# Side-chain changes in a minibinder against an Arachis dirigent protein

Target, a dirigent protein from Arachis (possibly a single domain): MTPQKTLTLFFFLLLSFYTFTSSATIEAEPAFGNPIDQKLLGQDKEPTLSHFKFYWQDIVGGPNATSIPIVQPIPKFNTSSSFGLVRVIDNVLTIGPNLTSKVIGRAQGFYVSVSETELDLLMVESFVFYEGRYNGSTIDIVGRNVALNKVREIPVVGGSGVFRFAKGYAELRTLKFDAVSGDTLVQYDVFVSHR

Starting minibinder, 80 residues: GKEEVLELLEELIQLLKEVGGQKAAQAATGLQQLYQKVKDDEEDDEQYEAYLADALQQLIKMIKDGNNEQAIKNIFLFLQ

Backbone model:
């Protein structure tokens, strides 16, 4: 065997050994976090764009109230922005604007008066649905609501069940305020991209 | 319409000035902010304007009926 053929074989063996060891070290990842195939959890599917229209019933008055103040406004803001007010909610979602319409789910979470100077809410809501293929799945929103604006937009931050990895937004339109009870009717239009 | 909402806001603000006191003055300030927002709005929206007009008419009625304390409380709920 000529010296040049021996050296060439030696370099190929070194290169093969180097590539083998490099591949092995790449595969040694930390135990608690591992990449997975995107086909798992359906991430290779085309997204579906869905529109959910429902009526959010914020019942603040009377024995059946579902919207309850749990933190009072900071006193200096009590008769202005209501800064610091927190209300916990367990509001029905209905298919039509009347409270007697079919219940299709609930909005559960809270909202907060978050401006010292403006009438501005932070909404933190989970929509749980009772209907069809959506039964037991949730859409989650977190965002700002200047409630006296015509239309308010709140991002979808995620969901569960059929809405895992969901992206989207909600549009809010107030339809009615009952001045005696303080109850408020809001139309929600939620646009969700999900797989 | 927009003109009706602005007229109702002016009426409610004036009624609150006549009631007097710190809470009524703060409610009037909040309603003045809504007045300016509605006045500056370049786009008509009949559903939004009907909602505001209906709410304002109810609140005005409460004050005219002498339920001032409850009306002021519910103005703050309305403004939230």
């Amino acid at each position: 065997m000529t010296p040049q053929k021996t050296l060439t074989l030696f370099f190929f063996l070194l290169l093969s050994f180097y590539t083998f060891t490099s591949s092995a070290t790449i595969e040694a990842e930390p135990a608690f976090g591992n990449p997975i195939d995107q086909k798992l959890l359906g991430q290779d599917k085309e997204p579906t764009l869905s529109h959910f229209k429902f009526y959010w019933q914020d019942i603040v008055g009377g024995p059946n109230a579902t919207s309850i103040p749990i933190v009072q406004p900071i006193p200096k803001f009590n008769t202005s922005s209501s800064f610091g007010l927190v209300r916990v909610i367990d509001n029905v979602l209905t298919i039509g604007p009347n409270l007697t319409s079919k219940v299709i789910g609930r909005a559960q979470g809270f909202y907060v008066s978050v401006s010292e100077t403006e009438l501005d809410l932070l909404m933190v809501e989970s929509f749980v649905f009772y209907e069809g293929r959506y039964n037991g799945s949730t859409i989650d929103i977190v965002g700002r609501n200047v409630a006296l604006n015509k239309v308010r937009e709140i991002p979808v931050v995620g969901g569960s069940g059929v809405f895992r990895f969901a992206k989207g937004y909600a549009e809010l339109r107030t339809l009615k305020f009952d001045a005696v009870s303080g109850d408020t009717l809001v139309q929600y239009d939620v646009f969700v991209s999900h797989r | 319409g927009k003109e009706e909402v602005l007229e109702l806001l002016e009426e409610l603000i004036q009624l609150l000035k006549e009631v007097g006191g710190q809470k009524a003055a703060q409610a009037a300030t909040g309603l003045q902010q809504l007045y300016q927002k509605v006045k500056d709005d370049e786009e008509d929206d009949e559903q939004y304007e009907a909602y505001l007009a209906d709410a304002l008419q109810q609140l005005i009625k409460m004050i005219k009926d002498g339920n001032n304390e409850q009306a002021i409380k519910n103005i703050f709920l309305f403004l939230q």

The site comprised target loop residues around T79, L119 and L148 to K150, together with a strand running through F177 into a loop at A179 and V180. The binder faced it with helices 2 to 4 and adjoining loops. All structures and binding outcomes described here were predicted computationally, and none was measured. Changed positions always refer to the binder, and the starting design served as the first lead.

Round 1. E to H at position 43 was paired with Q to L at position 58. E43 had made a backbone hydrogen bond to target K150, and Q58 had bonded to the target backbone at F177 and A179. The design ranked worse. H43 kept its bond, but L58 only rested against target A179, suggesting that nonpolar contact could not replace the amide's hydrogen bonds.

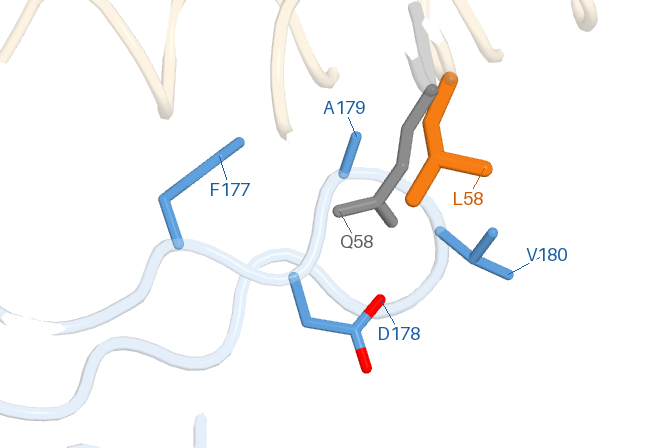
Q (gray) to L (orange) at position 58, with target F177 to V180 in blue. Here and below, any dashes link polar atoms that lie close in one sampled model; only those that persist from model to model count as bonds in the text.

Round 2. L to W at position 79 accompanied Q to L at position 80. L79 had touched target L119 and L148, while Q80 had hydrogen-bonded to target S82. This pair ranked worse than the current lead. W79 kept both partners, and L80 exchanged the bond for contact with target Y111 and L121. Binder E43 and Y48 also lost hydrogen bonds, so the new terminus may have disturbed the wider fit.

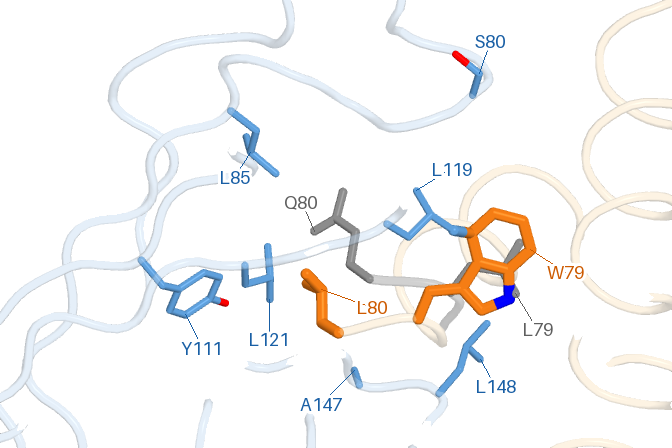
L to W at position 79 and Q to L at position 80, with target Y111, L119, L121 and L148.

Round 3. Helix 4 received N to F at position 74 and F to Q at position 76. N74 had hydrogen-bonded to the target backbone at A179 and V180, and F76 had lain against target T79. The result was far worse. The binder shifted, F74 met target F177, Q76 found no stable partner, and helix 2 left target T79. Losing either the backbone bonds or the aromatic contact could have been responsible.

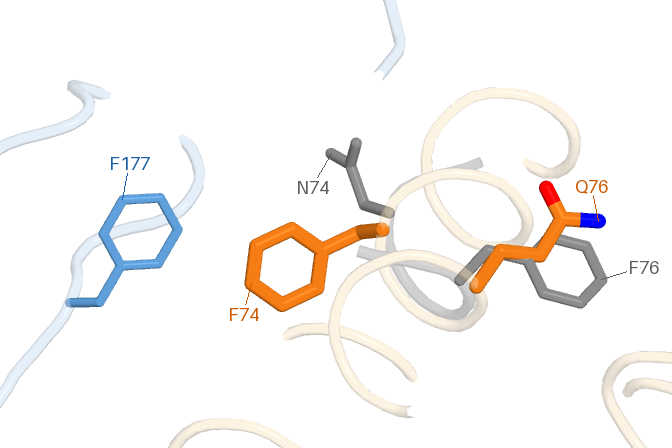
N to F at position 74 and F to Q at position 76, superimposed near target F177.

Round 4. K to R at position 23, which touched target T79, came with L to E at position 79, which touched target L119 and L148. The ranking was essentially unchanged. Both replacements kept those contacts, suggesting that position 79 did not require a fully nonpolar side chain.

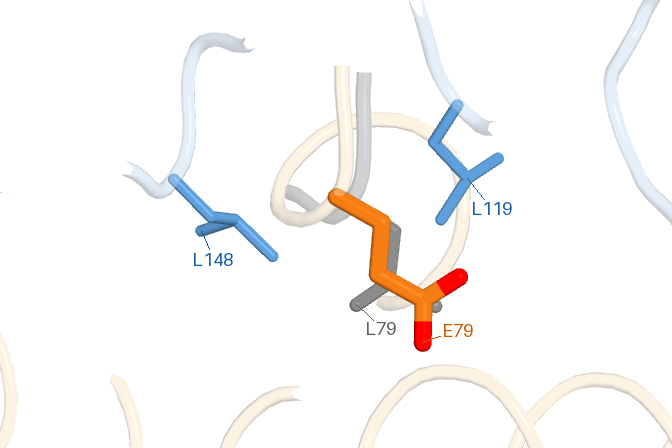
L to E at position 79, beside target L119 and L148.

Round 5. The changes were L to I at position 77 and F to L at position 78. Both original residues had contacted target F177, and F78 also reached target L148. The variant ranked worse. I77 added target G182, while binder positions 78 and 79 both lost target L148. Leucine perhaps filled the space less well than the ring, although its effect was not isolated.

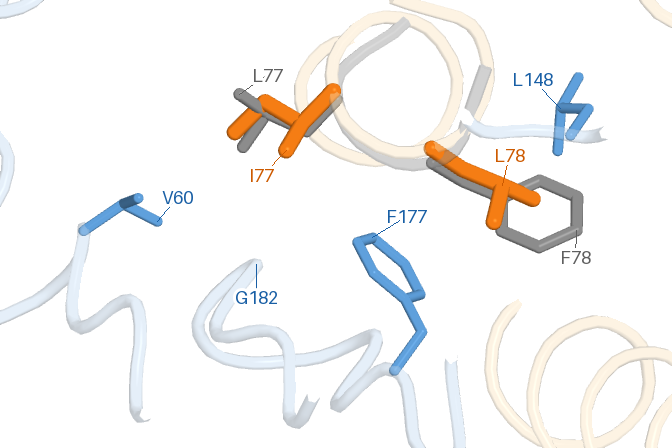
L to I at position 77 and F to L at position 78, with target L148, F177 and G182.

Round 6. Q to M at position 33 was combined with D to P at position 44. Q33 had lacked a stable target contact, and D44 had only grazed target K150. The design ranked better and became the current lead. M33 brushed target T117 and E118, and P44 stayed marginal, so contacts did not explain the gain. Proline may have stiffened its loop.

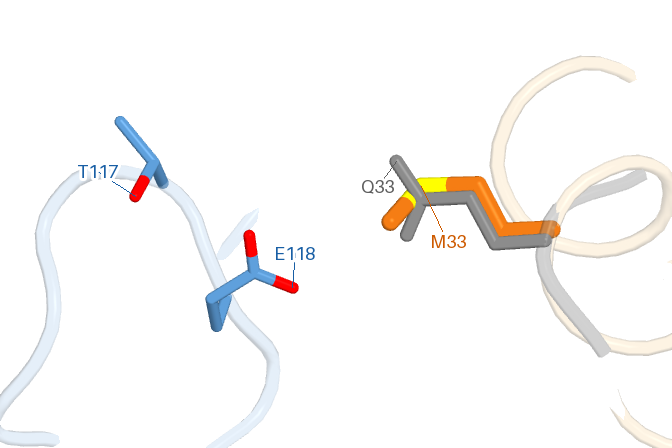
Q to M at position 33, near target T117 and E118.

Round 7. D to Y at position 45 joined Q to Y at position 80. D45 had rested against target K150, while Q80 now only skimmed target S82, L85, L121 and A147. The pair ranked far worse. Y45 still touched target K150, and Y80 settled against target S82 and L85. Removing a negative charge beside the lysine, or enlarging the terminus, may have outweighed the added contact.

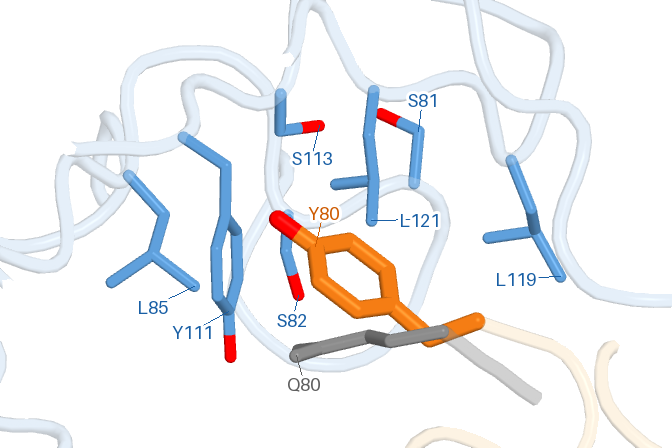
Q to Y at position 80, with target S82, L85 and their neighbors.

Round 8. D to Y at position 54, at the fringe of target F177, was tried with F to I at position 78, directly against it. The design ranked far worse. No reliable binding arrangement emerged, so the cause remained uncertain, though both changes could have altered the fit around that ring.

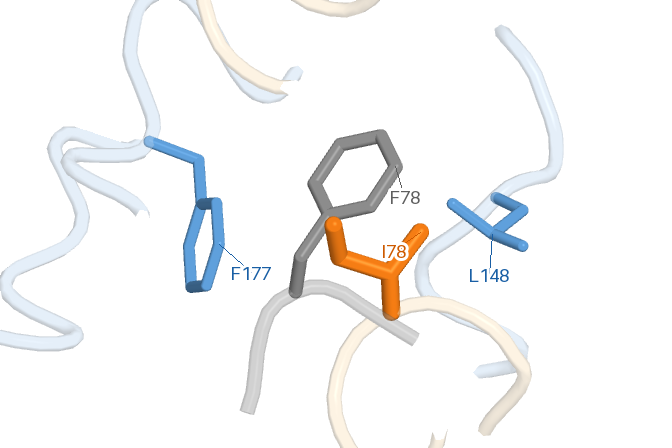
F to I at position 78, with target L148 and F177.

Round 9. L to M at position 9 and N to P at position 68 altered helical residues with no persistent target contact. The ranking worsened. Neither replacement engaged the target, so any cost plausibly arose within the binder's fold.

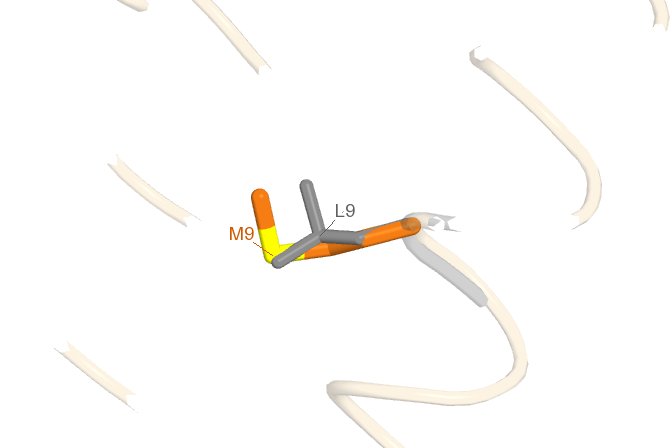
L to M at position 9, with no target residue nearby.

Round 10. L to F was introduced at both positions 77 and 79. L77 had contacted target F177, and L79 target L119 and L148. This ranked far worse than the current lead. F77 left target F177 for S82, L85 and L119, F79 kept only target L148, and binder Q26 lost target T79. The larger rings apparently rearranged the interface.

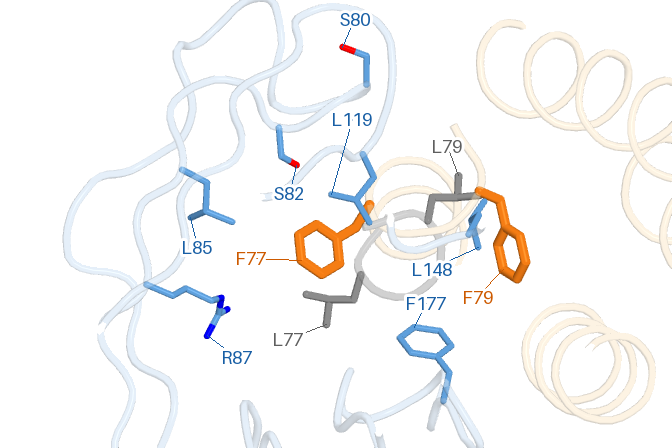
L to F at positions 77 and 79, with target S82, L85, L119, L148 and F177.

Round 11. M to I at position 33 accompanied Y to H at position 51. M33 had brushed target T117 and E118, whereas Y51 had stretched along target T174 to F177. A far worse ranking followed. I33 had no stable partner, H51 reached only target T174 and L175, and binder Q58 lost its bond to target F177. The smaller ring probably covered the strand less well.

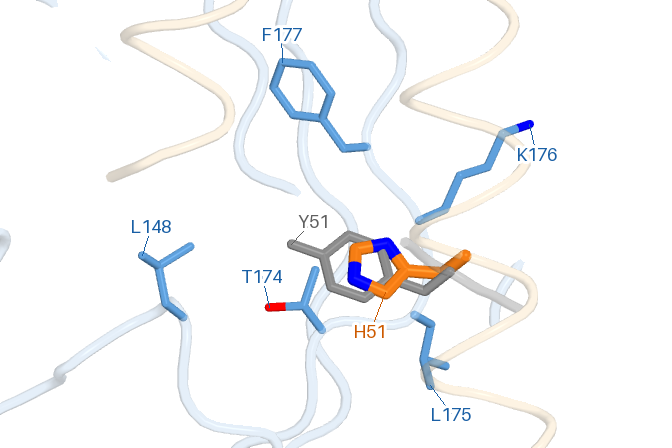
Y to H at position 51, with target L148 and T174 to F177.

Round 12. L to A at position 16 and G to L at position 30 replaced residues without lasting target contacts. The variant ranked better and was carried forward. A16 remained off the interface, L30 reached target L119, and binder D45 formed a salt bridge with target K150. Replacing glycine may have both filled a gap and steadied helix 2.

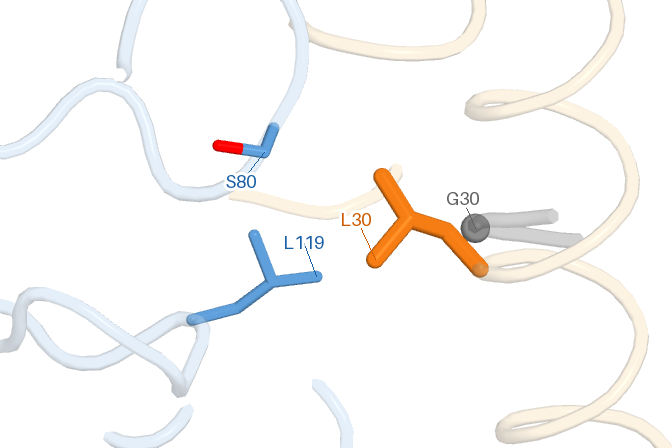
G to L at position 30, near target S80 and L119.

Round 13. E to Q at position 43 was paired with F to M at position 76. E43 had made its backbone bond to target K150, and F76 now lay against target S80. The design ranked about level with the current lead and was not kept. Both contacts became faint, suggesting that neither was essential.

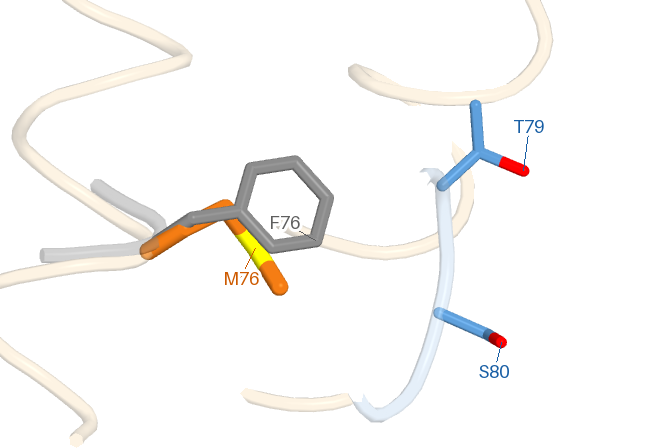
F to M at position 76, beside target T79 and S80.

Round 14. Helix 2 received Q to H at position 22 and K to E at position 37. Q22 had grazed target T79, while K37 had touched target L148 and hydrogen-bonded to target N149. The outcome was far worse. Neither new residue held a target contact. Glutamate, shorter and normally unable to donate a side-chain hydrogen bond, probably could not stand in for lysine.

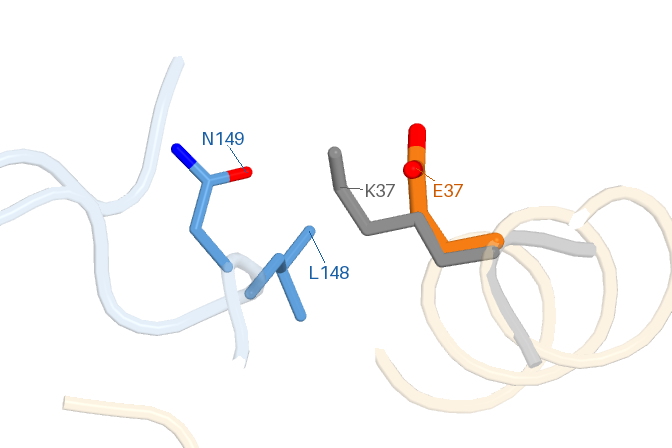
K to E at position 37, with target L148 and N149.

Round 15. L to M at position 30, against target L119, came with M to V at position 62, against target A179. The ranking stayed about the same, and the current lead was retained. Both contacts persisted, consistent with some freedom in nonpolar shape at these positions.

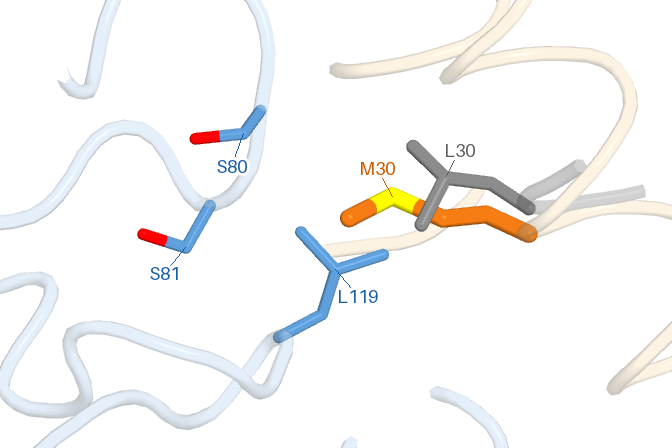
L to M at position 30, near target S80, S81 and L119.

Round 16. Y to L at position 51 was combined with L to R at position 59. Y51 had covered target T174 to F177, and L59 had touched target F177 and A179. The pair ranked far worse, and the binder could not be placed with confidence. Loss of the ring and burial of a charge were both plausible causes.

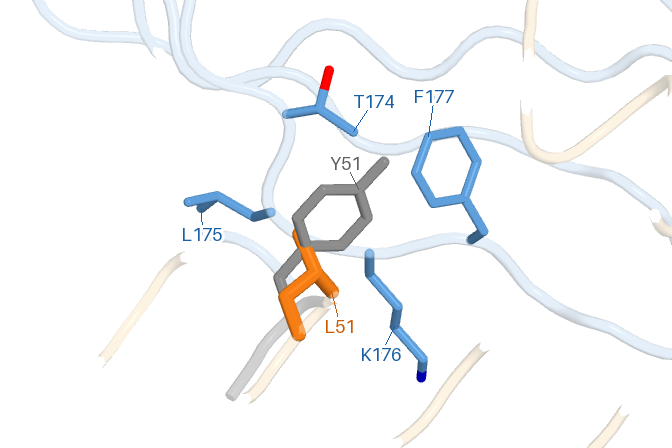
Y to L at position 51, with target T174 to F177.

Round 17. L to F at position 59 joined L to I at position 77. Both leucines had contacted target F177, and L59 also target A179. This design ranked better and became the current lead. Both replacements kept those partners, binder Y48 regained a bond to the backbone of target L148, and binder L30 moved from target L119 to S80. F59 may have fitted target F177 more closely. I77 had also appeared in the worse design of round 5, so its own contribution was unresolved.

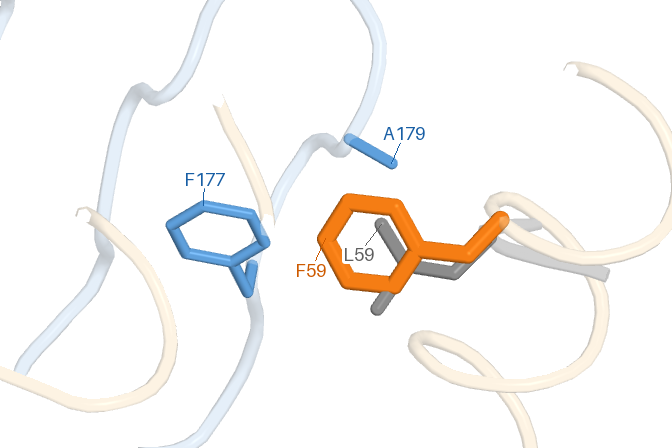
L to F at position 59, beside target F177 and A179.

The best design came from round 17 and carried A16, L30, M33, P44, F59 and I77. It ranked far better than the start, with a confidently predicted interface.

Final sequence: GKEEVLELLEELIQLAKEVGGQKAAQAATLLQMLYQKVKDDEEPDEQYEAYLADALQQFIKMIKDGNNEQAIKNIFIFLQ

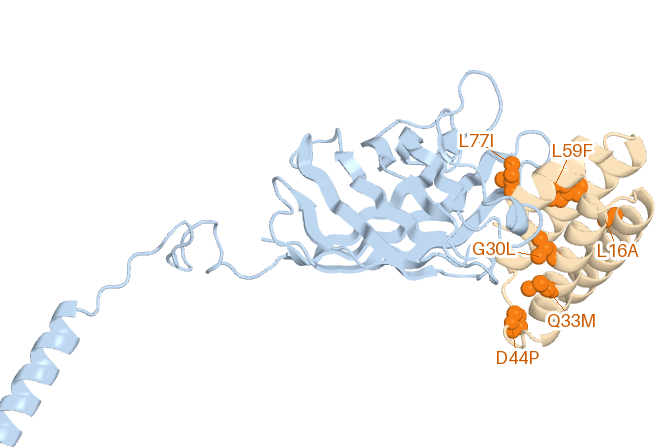
The final complex, with the target pale blue, the binder pale orange and changed side chains as orange spheres.

Because changes came in pairs, preferences at single positions remained inferences. The predictions favored a nonpolar cluster around target F177, formed by binder F59, F78 and an aliphatic residue at position 77, with Y51 lying along the target strand. They also favored amides at binder positions 58 and 74 to bond with the target backbone, lysine at 37 beside target L148 and N149, and acidic residues at 41 and 45 near target K150. Leucine or methionine suited position 30, and A16, M33 and P44 accompanied gains without a clear interface explanation.

The predictions argued against replacing those amides with nonpolar groups, shrinking the rings at 51 or 78, placing large aromatics at 77, 79 or 80, reversing the charge at 37, or adding one at 59. Added bulk was favored at positions 30 and 59, where it left the main polar contacts intact.